The target is a tRNA nuclease CdiA C-terminal domain-containing protein from Atopobiaceae: MNPLHPVPGRGSVRYGKPKERLTGNEQTCVSHLESLGYQVEVLDEDLEKPANIDLRLGESGQLWEMKNVGDGKHAIEDNMRNAYHKWVRLGLDAPNETRVVMTSYGGMRSESEIVDEIRRRMRRYAANVIYIFRDGASSLFLGR

The starting design is a 63-residue minibinder: MLKEEIRKRVKKNPKKNTWIVSIRLTLYKDGKEKSVSGKFKDISSFEEAEKKIKELKKKLKKL

A model of the two together, with the target as the first chain:
């Protein structure tokens, strides 16, 4: 099953760490992914690894990082770059496998402007982005 | 380079155990973009949702 085509009503969440260790924004993001129909696994931290990625999505268990961006001019690019470098530190194929779920909860920046910037910035840092709008809708951006 | 964008909204049908799914699929090629949209009111299974997405992709290929 391709995680890029979530199935309404089949969403689920499995917590590899207590839910309370997620921020409020992360809990909201996970809830929205579940409502969209994603199978979500929230990963625990492994202290033996040089970095830890937040989620697996779908039956394939594809790795995805969660990033909530603020209103700063560089916030989107900085968060994508940080995610990219997690894949690098893990020895994974960062150019082809860096995947980010991006949200802007609590921000005041227009979501139209945010998605426009995601379209421009993802080429350098991310193969795929899911942007979850504040109302729970989503845009899935597929690059390479 | 961005190749594809899928915008999706999911709402629970208030009277049925089904979902209302709105999808916009956009393809990007050679500086051009093409889009199709669909609103599917009684989605209840993965196979049904996947079938609708495939139908949308076929519409895009026909230009």
């Amino acid at each position: 099953m391709n995680p890029l085509h979530p199935v309404p009503g089949r969403g689920s969440v499995r917590y590899g760490k207590p839910k309370e260790r997620l921020t409020g924004n992360e809990q909201t993001c996970v809830s929205h992914l579940e409502s969209l129909g994603y199978q979500v696994e929230v990963l625990d931290e492994d202290l033996e690894k040089p970095a830890n990625i937040d989620l697996r999505l779908g039956e394939s268990g594809q790795l995805w990082e969660m990033k909530n961006v603020g209103d700063g001019k560089h916030a989107i690019e900085d968060n994508m770059r940080n995610a990219y470098h997690k894949w690098v530190r893990l020895g994974l194929d960062a150019p082809n496998e860096t995947r980010v779920v991006m949200t802007s909860y609590g921000g005041m920046r227009s979501e139209s402007e945010i998605v426009d910037e995601i379209r421009r910035r993802m080429r350098r840092y991310a193969a795929n982005v899911i942007y979850i709008f504040r109302d729970g809708a989503s845009s899935l951006f597929l690059g390479r | 380079m961005l190749k594809e964008e899928i915008r999706k909204r999911v709402k629970k049908n208030p009277k049925k155990n089904t979902w209302i799914v709105s999808i916009r699929l956009t393809l990007y090629k050679d500086g051009k973009e093409k889009s199709v949209s669909g609103k599917f009111k009684d989605i209840s299974s993965f196979e049904e949702a996947e079938k609708k997405i495939k139908e949308l992709k076929k519409k895009l290929k026909k230009l």

The site centres on the target strand from Ser138 to Gly143, flanked by Arg119, Met122 and Phe133, and by Leu36 and the loop from His5 to Arg10. The binder lays its first strand alongside, pairing backbone to backbone. All structures and effects on binding here are computational predictions, not measurements.

Where the binder takes Glu4 to Asp and Arg9 to Lys, its predicted affinity falls steeply. In the starting design, our current lead, Glu4 rests against target Leu142 and Arg9 forms a salt bridge with target Asp135. Both charges survive, yet no reliable complex emerges, so reach may matter.

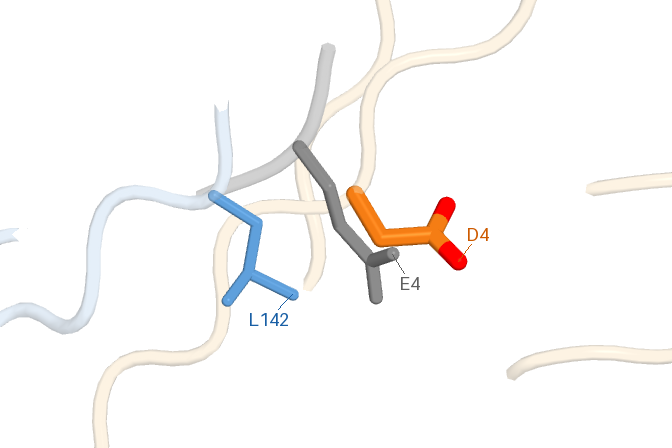
Glu4 to Asp beside target Leu142, overlaid on the earlier pose, with the old side chain gray, the new orange and the target blue. In every panel, a dashed line is a polar contact in that particular model; the text counts only contacts that most of the models share.

Glu5 to Trp with Arg7 to Lys is evaluated next, and the prediction is strongly unfavorable. Glu5 pairs with target Arg119, while Arg7 lies against target Phe133. Tryptophan cannot replace that salt bridge, which may be partly why the variant's placement is uncertain.

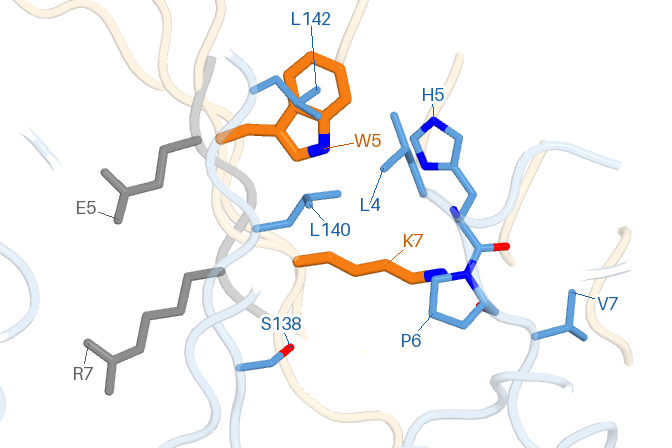
Glu5 to Trp and Arg7 to Lys on the earlier pose, with target Ser138, Leu140 and Leu142.

For Met1 to Tyr with Val10 to Pro, the computed effect is severely unfavorable. Met1 makes a backbone hydrogen bond with target Arg144, and Val10 grazes target Ser35 and Leu36. The variant docks unconvincingly, perhaps because proline distorts the pairing strand.

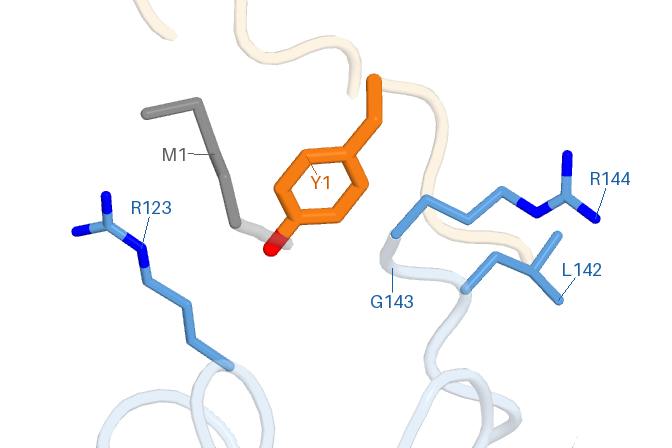
Met1 to Tyr on the earlier pose, near target Arg123 and Arg144.

With Glu4 to Asp and Ser45 to Thr, modelled binding deteriorates sharply. Ser45 only brushes target Val7, so suspicion falls on aspartate, again present in a variant without a dependable pose, though neither step isolates it.

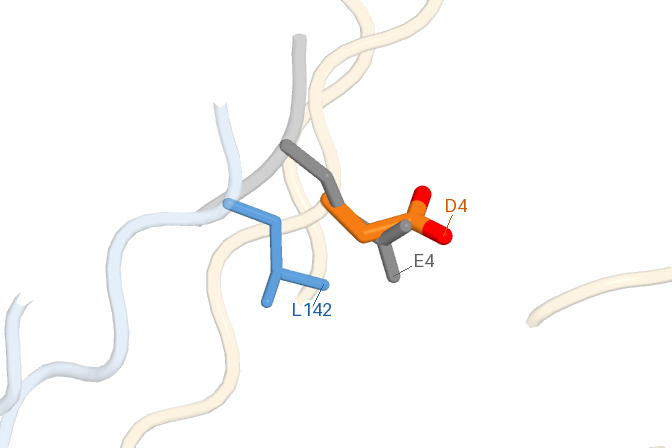
Glu4 to Asp on the earlier pose, beside target Leu142.

Given Arg9 to Val and Phe46 to Met, the binder is predicted to fall far short of the current lead. Valine cannot form the bridge to target Asp135, and methionine replaces a ring that skims target His5, Val7 and Arg10. Where the new side chains settle is unresolved.

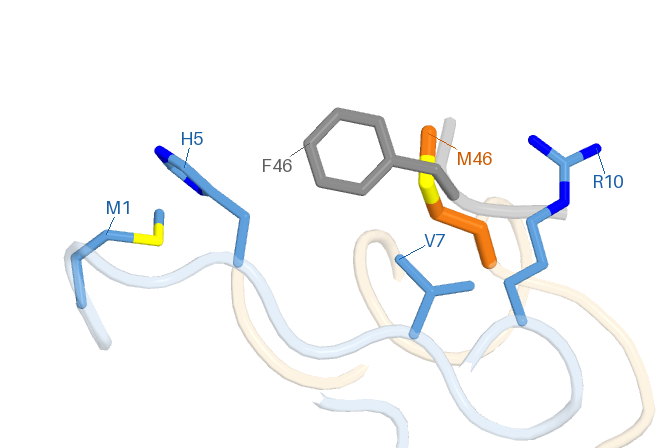
Phe46 to Met with target His5, Val7 and Arg10.

Where Glu5 to Phe and Val21 to Ser are made, expected affinity drops steeply. Val21 has no consistent target contact, but serine could weaken the binder's second strand, while phenylalanine removes the charge facing target Arg119. No trustworthy pose remains to examine.

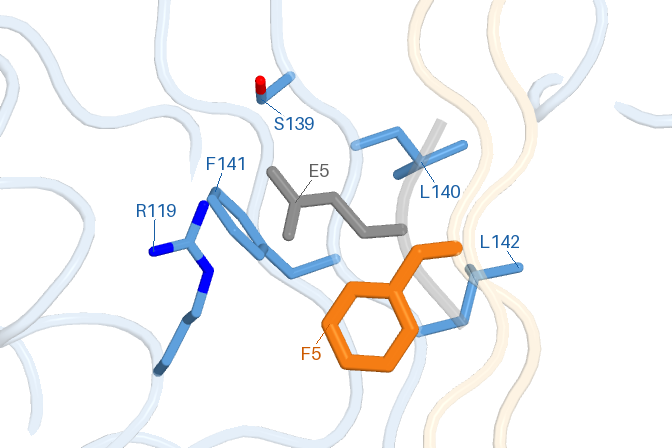
Glu5 to Phe on the earlier pose, near target Arg119 and Phe141.

The computed verdict on Leu2 to Phe with Glu5 to Met is strongly unfavorable. Leu2 nestles among target Arg119, Met122 and Phe141, where a ring may fit poorly, and methionine gives up the salt bridge. Either could explain the ill-defined docking.

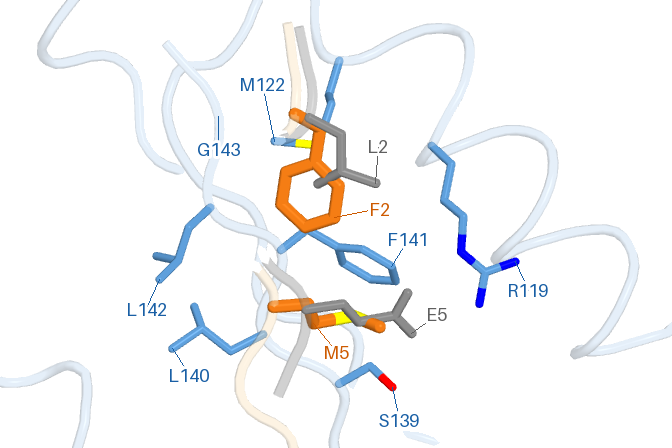
Leu2 to Phe and Glu5 to Met on the earlier pose, with target Arg119, Met122 and Phe141.

For Ile6 to Asn with Arg9 to Met, the predicted effect is a large loss. Ile6 both touches target Leu140 and hydrogen-bonds to its backbone. Asparagine is more polar and less suited to strands, methionine offers target Asp135 no charge, and the binder cannot be placed reliably.

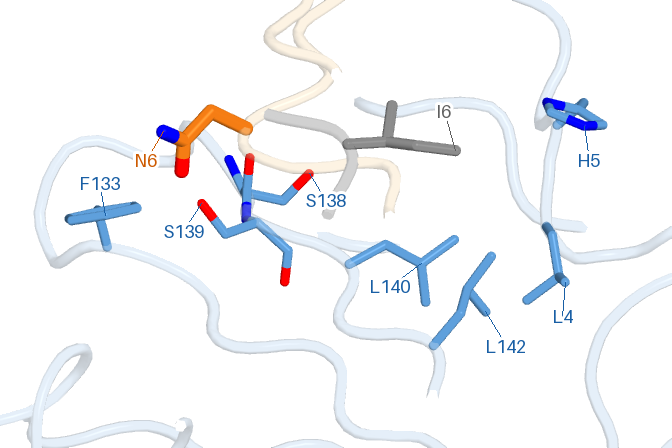
Ile6 to Asn on the earlier pose, near target Leu140 and Leu142.

With Lys3 to Asp and Glu4 to Gly, modelled binding deteriorates, though less drastically. Asp3 gains a salt bridge to target Arg123 but loses lysine's contact with target Arg144 and backbone bond to target Leu142. Gly4 keeps its own backbone bond without the packing. Binder Ile6 and Tyr28 newly reach target Leu142 and Arg119 respectively, apparently without compensating.

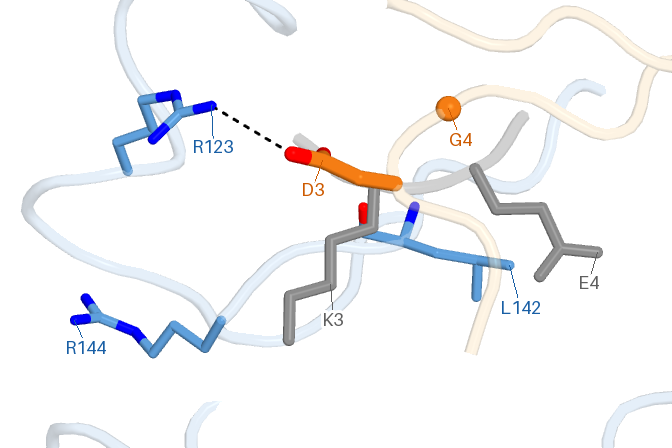
Lys3 to Asp and Glu4 to Gly with target Arg123, Leu142 and Arg144.

Carrying Leu2 to Met and Glu5 to Thr, the binder is expected to underperform the current lead badly. Methionine stays hydrophobic and threonine suits a strand, yet the pose becomes doubtful. The missing charge opposite target Arg119 is again a plausible contributor.

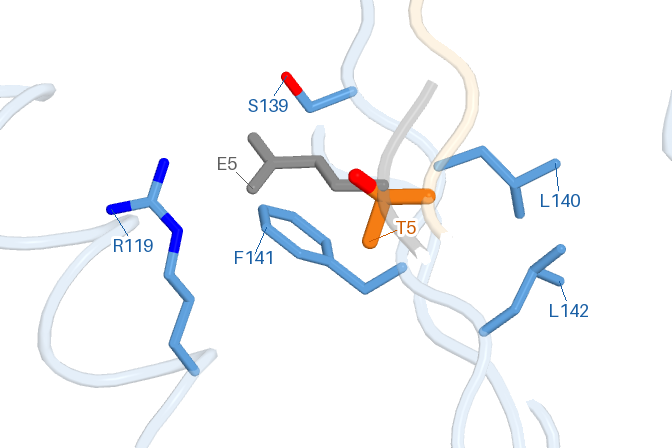
Glu5 to Thr on the earlier pose, near target Arg119 and Phe141.

Where Glu4 to Leu joins Arg7 to Val, predicted affinity plunges. The original side chains lie against target Leu142 and Phe133 respectively. Hydrophobic replacements look reasonable there but yield no credible complex, a result these contacts do not explain.

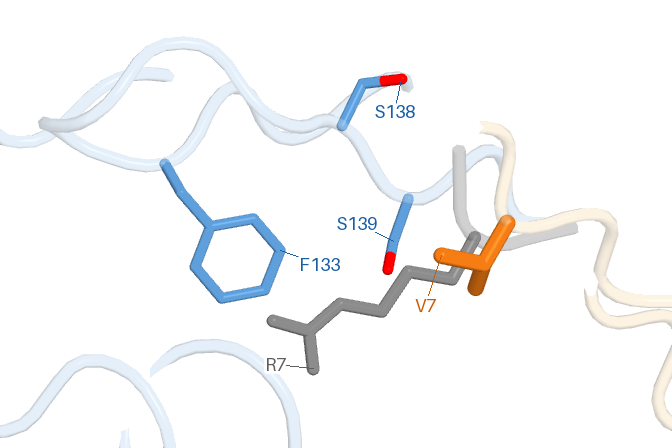
Arg7 to Val on the earlier pose, with target Phe133, Ser138 and Ser139.

Lys8 to Leu with Phe46 to Trp is evaluated, and the prediction is favorable. Leu8 gives up lysine's hydrogen bond to the backbone of target Leu36, keeps the pairing with target Ser138 and gains contact with target Pro6. Trp46 sits against target Val7, which phenylalanine only grazed. Better hydrophobic coverage of this loop probably helps, and both substitutions enter the current lead.

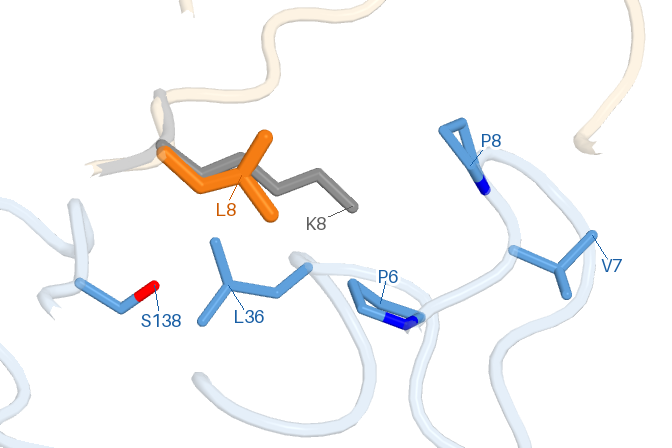
Lys8 to Leu with target Pro6, Leu36 and Ser138.

For Arg7 to Phe with Ile53 to Gln, the computed effect is favorable. Arg7 touches target Phe133 and hydrogen-bonds to target Ser139, but sits near the like charge of target Arg119. Phe7 lies against target Phe133 and Ser138, presumably relieving that repulsion. Gln53 brushes target His5 and Pro6, where isoleucine had no lasting contact, and binder Ala49 now meets target Pro8.

Both substitutions are carried forward, their contributions unseparated. In this new lead the strand pairing is offset by one residue from the start: binder Ile6 pairs with target Phe141, and binder Leu8 with target Ser139.

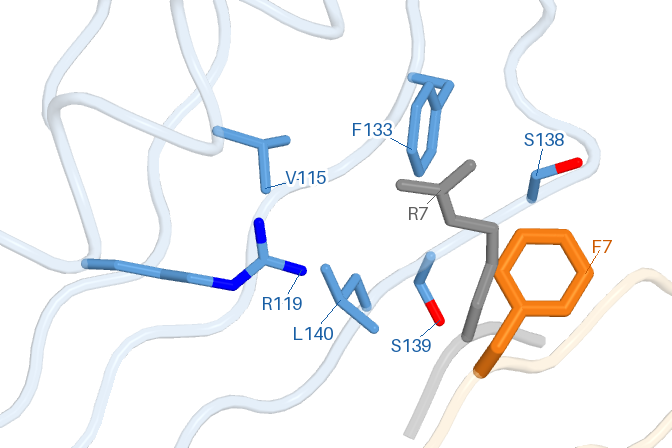
Arg7 to Phe with target Arg119, Phe133 and Ser138.

With Met1 to Tyr and Lys3 to Ile, modelled binding deteriorates against the current lead. Met1 is peripheral, but Lys3 pairs with the backbone of target Gly143 and leans on target Arg144. Neither replacement holds a contact. The binder shifts, gaining interactions farther along its strand while Leu2 loses target Arg119 and Leu8 loses target Pro6 and Leu36.

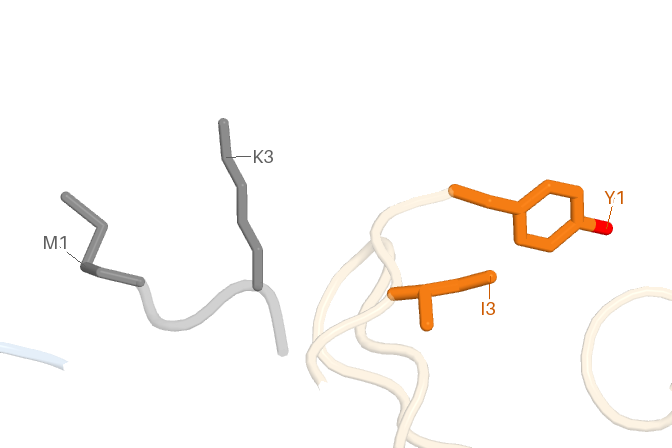
Lys3 to Ile and Met1 to Tyr, with the old binder overlaid on the new pose.

Given Phe7 to Glu and Ala49 to Gln, the binder is predicted to trail the current lead by far. Glu7 loses the packing against target Phe133, and Gln49 that against target Pro8. Binder Trp19 picks up that proline, but Trp46 loses target Arg10. Both substitutions put polar groups where nonpolar contact seems preferred.

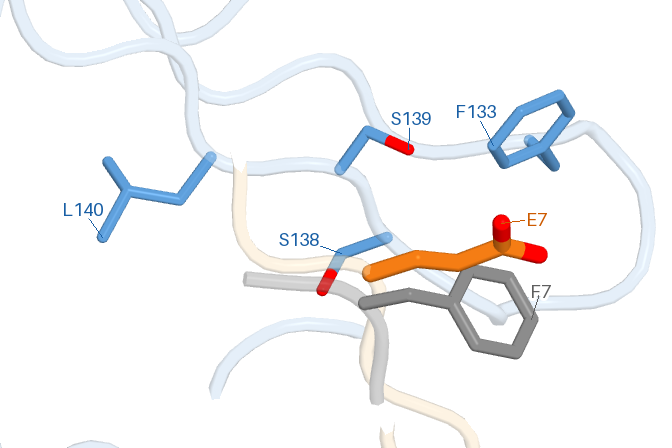
Phe7 to Glu with target Phe133, Ser138 and Ser139.

Where Leu2 to Gln and Val10 to Ile are made, expected affinity falls sharply. Leu2 sits among target Arg119, Met122 and Leu142, whereas Gln2 merely skims target Arg144 in a shifted pose. Ile10 retains target Pro8 and Leu36 but loses the backbone bond to target Ala137. Losing the leucine anchor may be the larger cost.

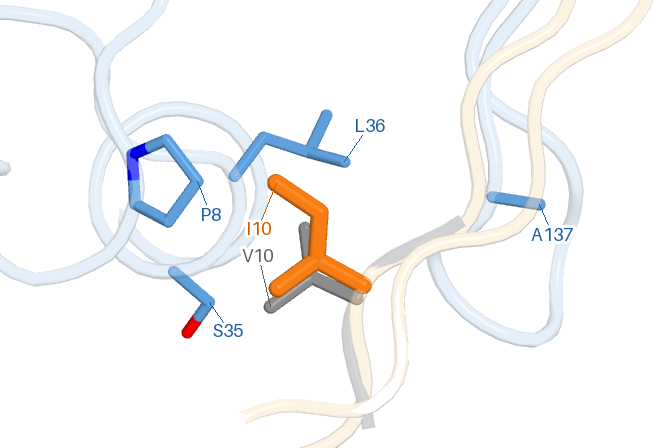
Val10 to Ile with target Pro8, Leu36 and Ala137.

The computed verdict on Met1 to Gln with Arg9 to Glu is strongly unfavorable. Position 1 stays marginal, and Glu9 hydrogen-bonds to target Ser138 as arginine did. The damage may be indirect, since binder Phe7 loses target Phe133 and binder Leu8 loses target Leu36.

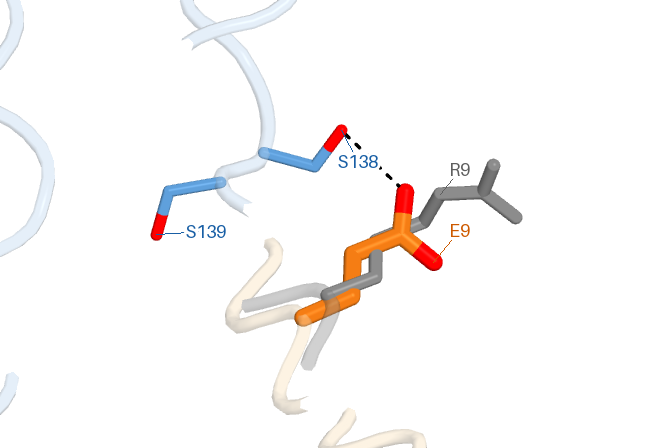
Arg9 to Glu near target Ser138 and Ser139, with the old binder overlaid on the new pose.

For Ile6 to Arg with Trp46 to Gln, the predicted effect is a large loss. Ile6 lies against target Phe141, and Trp46 covers target Val7 and Arg10. Polar replacements probably weaken both patches, and no secure docking is found.

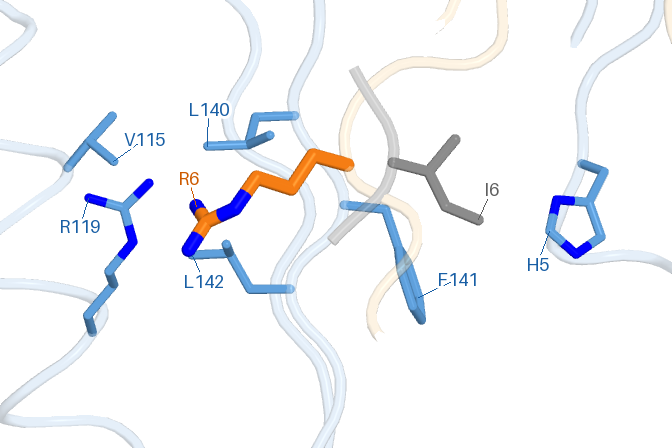
Ile6 to Arg on the earlier pose, near target Arg119 and Phe141.

With Glu5 to Val and Arg9 to Val, modelled binding deteriorates severely. Valine favors strands but can supply neither the salt bridge to target Arg119 nor a side-chain hydrogen bond to target Ser138, and the binder's position becomes uncertain.

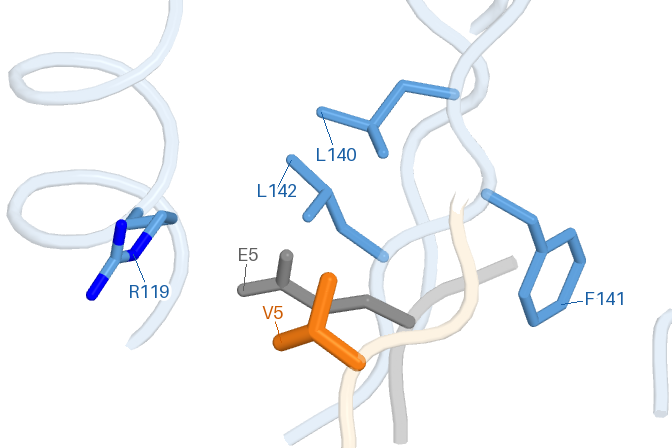
Glu5 to Val with target Arg119 and Leu142.

The best design, predicted to bind far better than the start, carries Arg7 to Phe, Lys8 to Leu, Phe46 to Trp and Ile53 to Gln: MLKEEIFLRVKKNPKKNTWIVSIRLTLYKDGKEKSVSGKFKDISSWEEAEKKQKELKKKLKKL

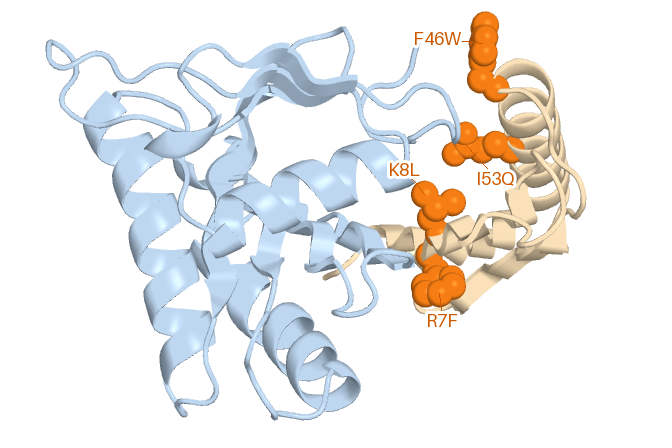
The whole final complex, with the target pale blue, the binder pale orange and the substituted side chains as orange spheres.

The predictions favor a binder whose first strand pairs with the target backbone from Ala137 to Gly143. Along that binder strand, they favor leucine at 2 against target Met122 and Leu142, glutamate at 5 facing target Arg119, and an aromatic ring at 7 on target Phe133. Aliphatic side chains suit 6, against target Phe141, and 8 and 10, against target Leu36 and the nearby prolines. Long, charged residues remain at 3, 4 and 9. From the binder's helix, a large aromatic at 46 and a small residue at 49 cover target Val7 and Pro8.

They disfavor removing the charge at binder position 5, placing polar residues at 2, 6, 7, 46 or 49, shortening 4 or 9, and putting proline or glycine into the pairing strand. Because every substitution comes with a partner, each of these preferences remains an inference.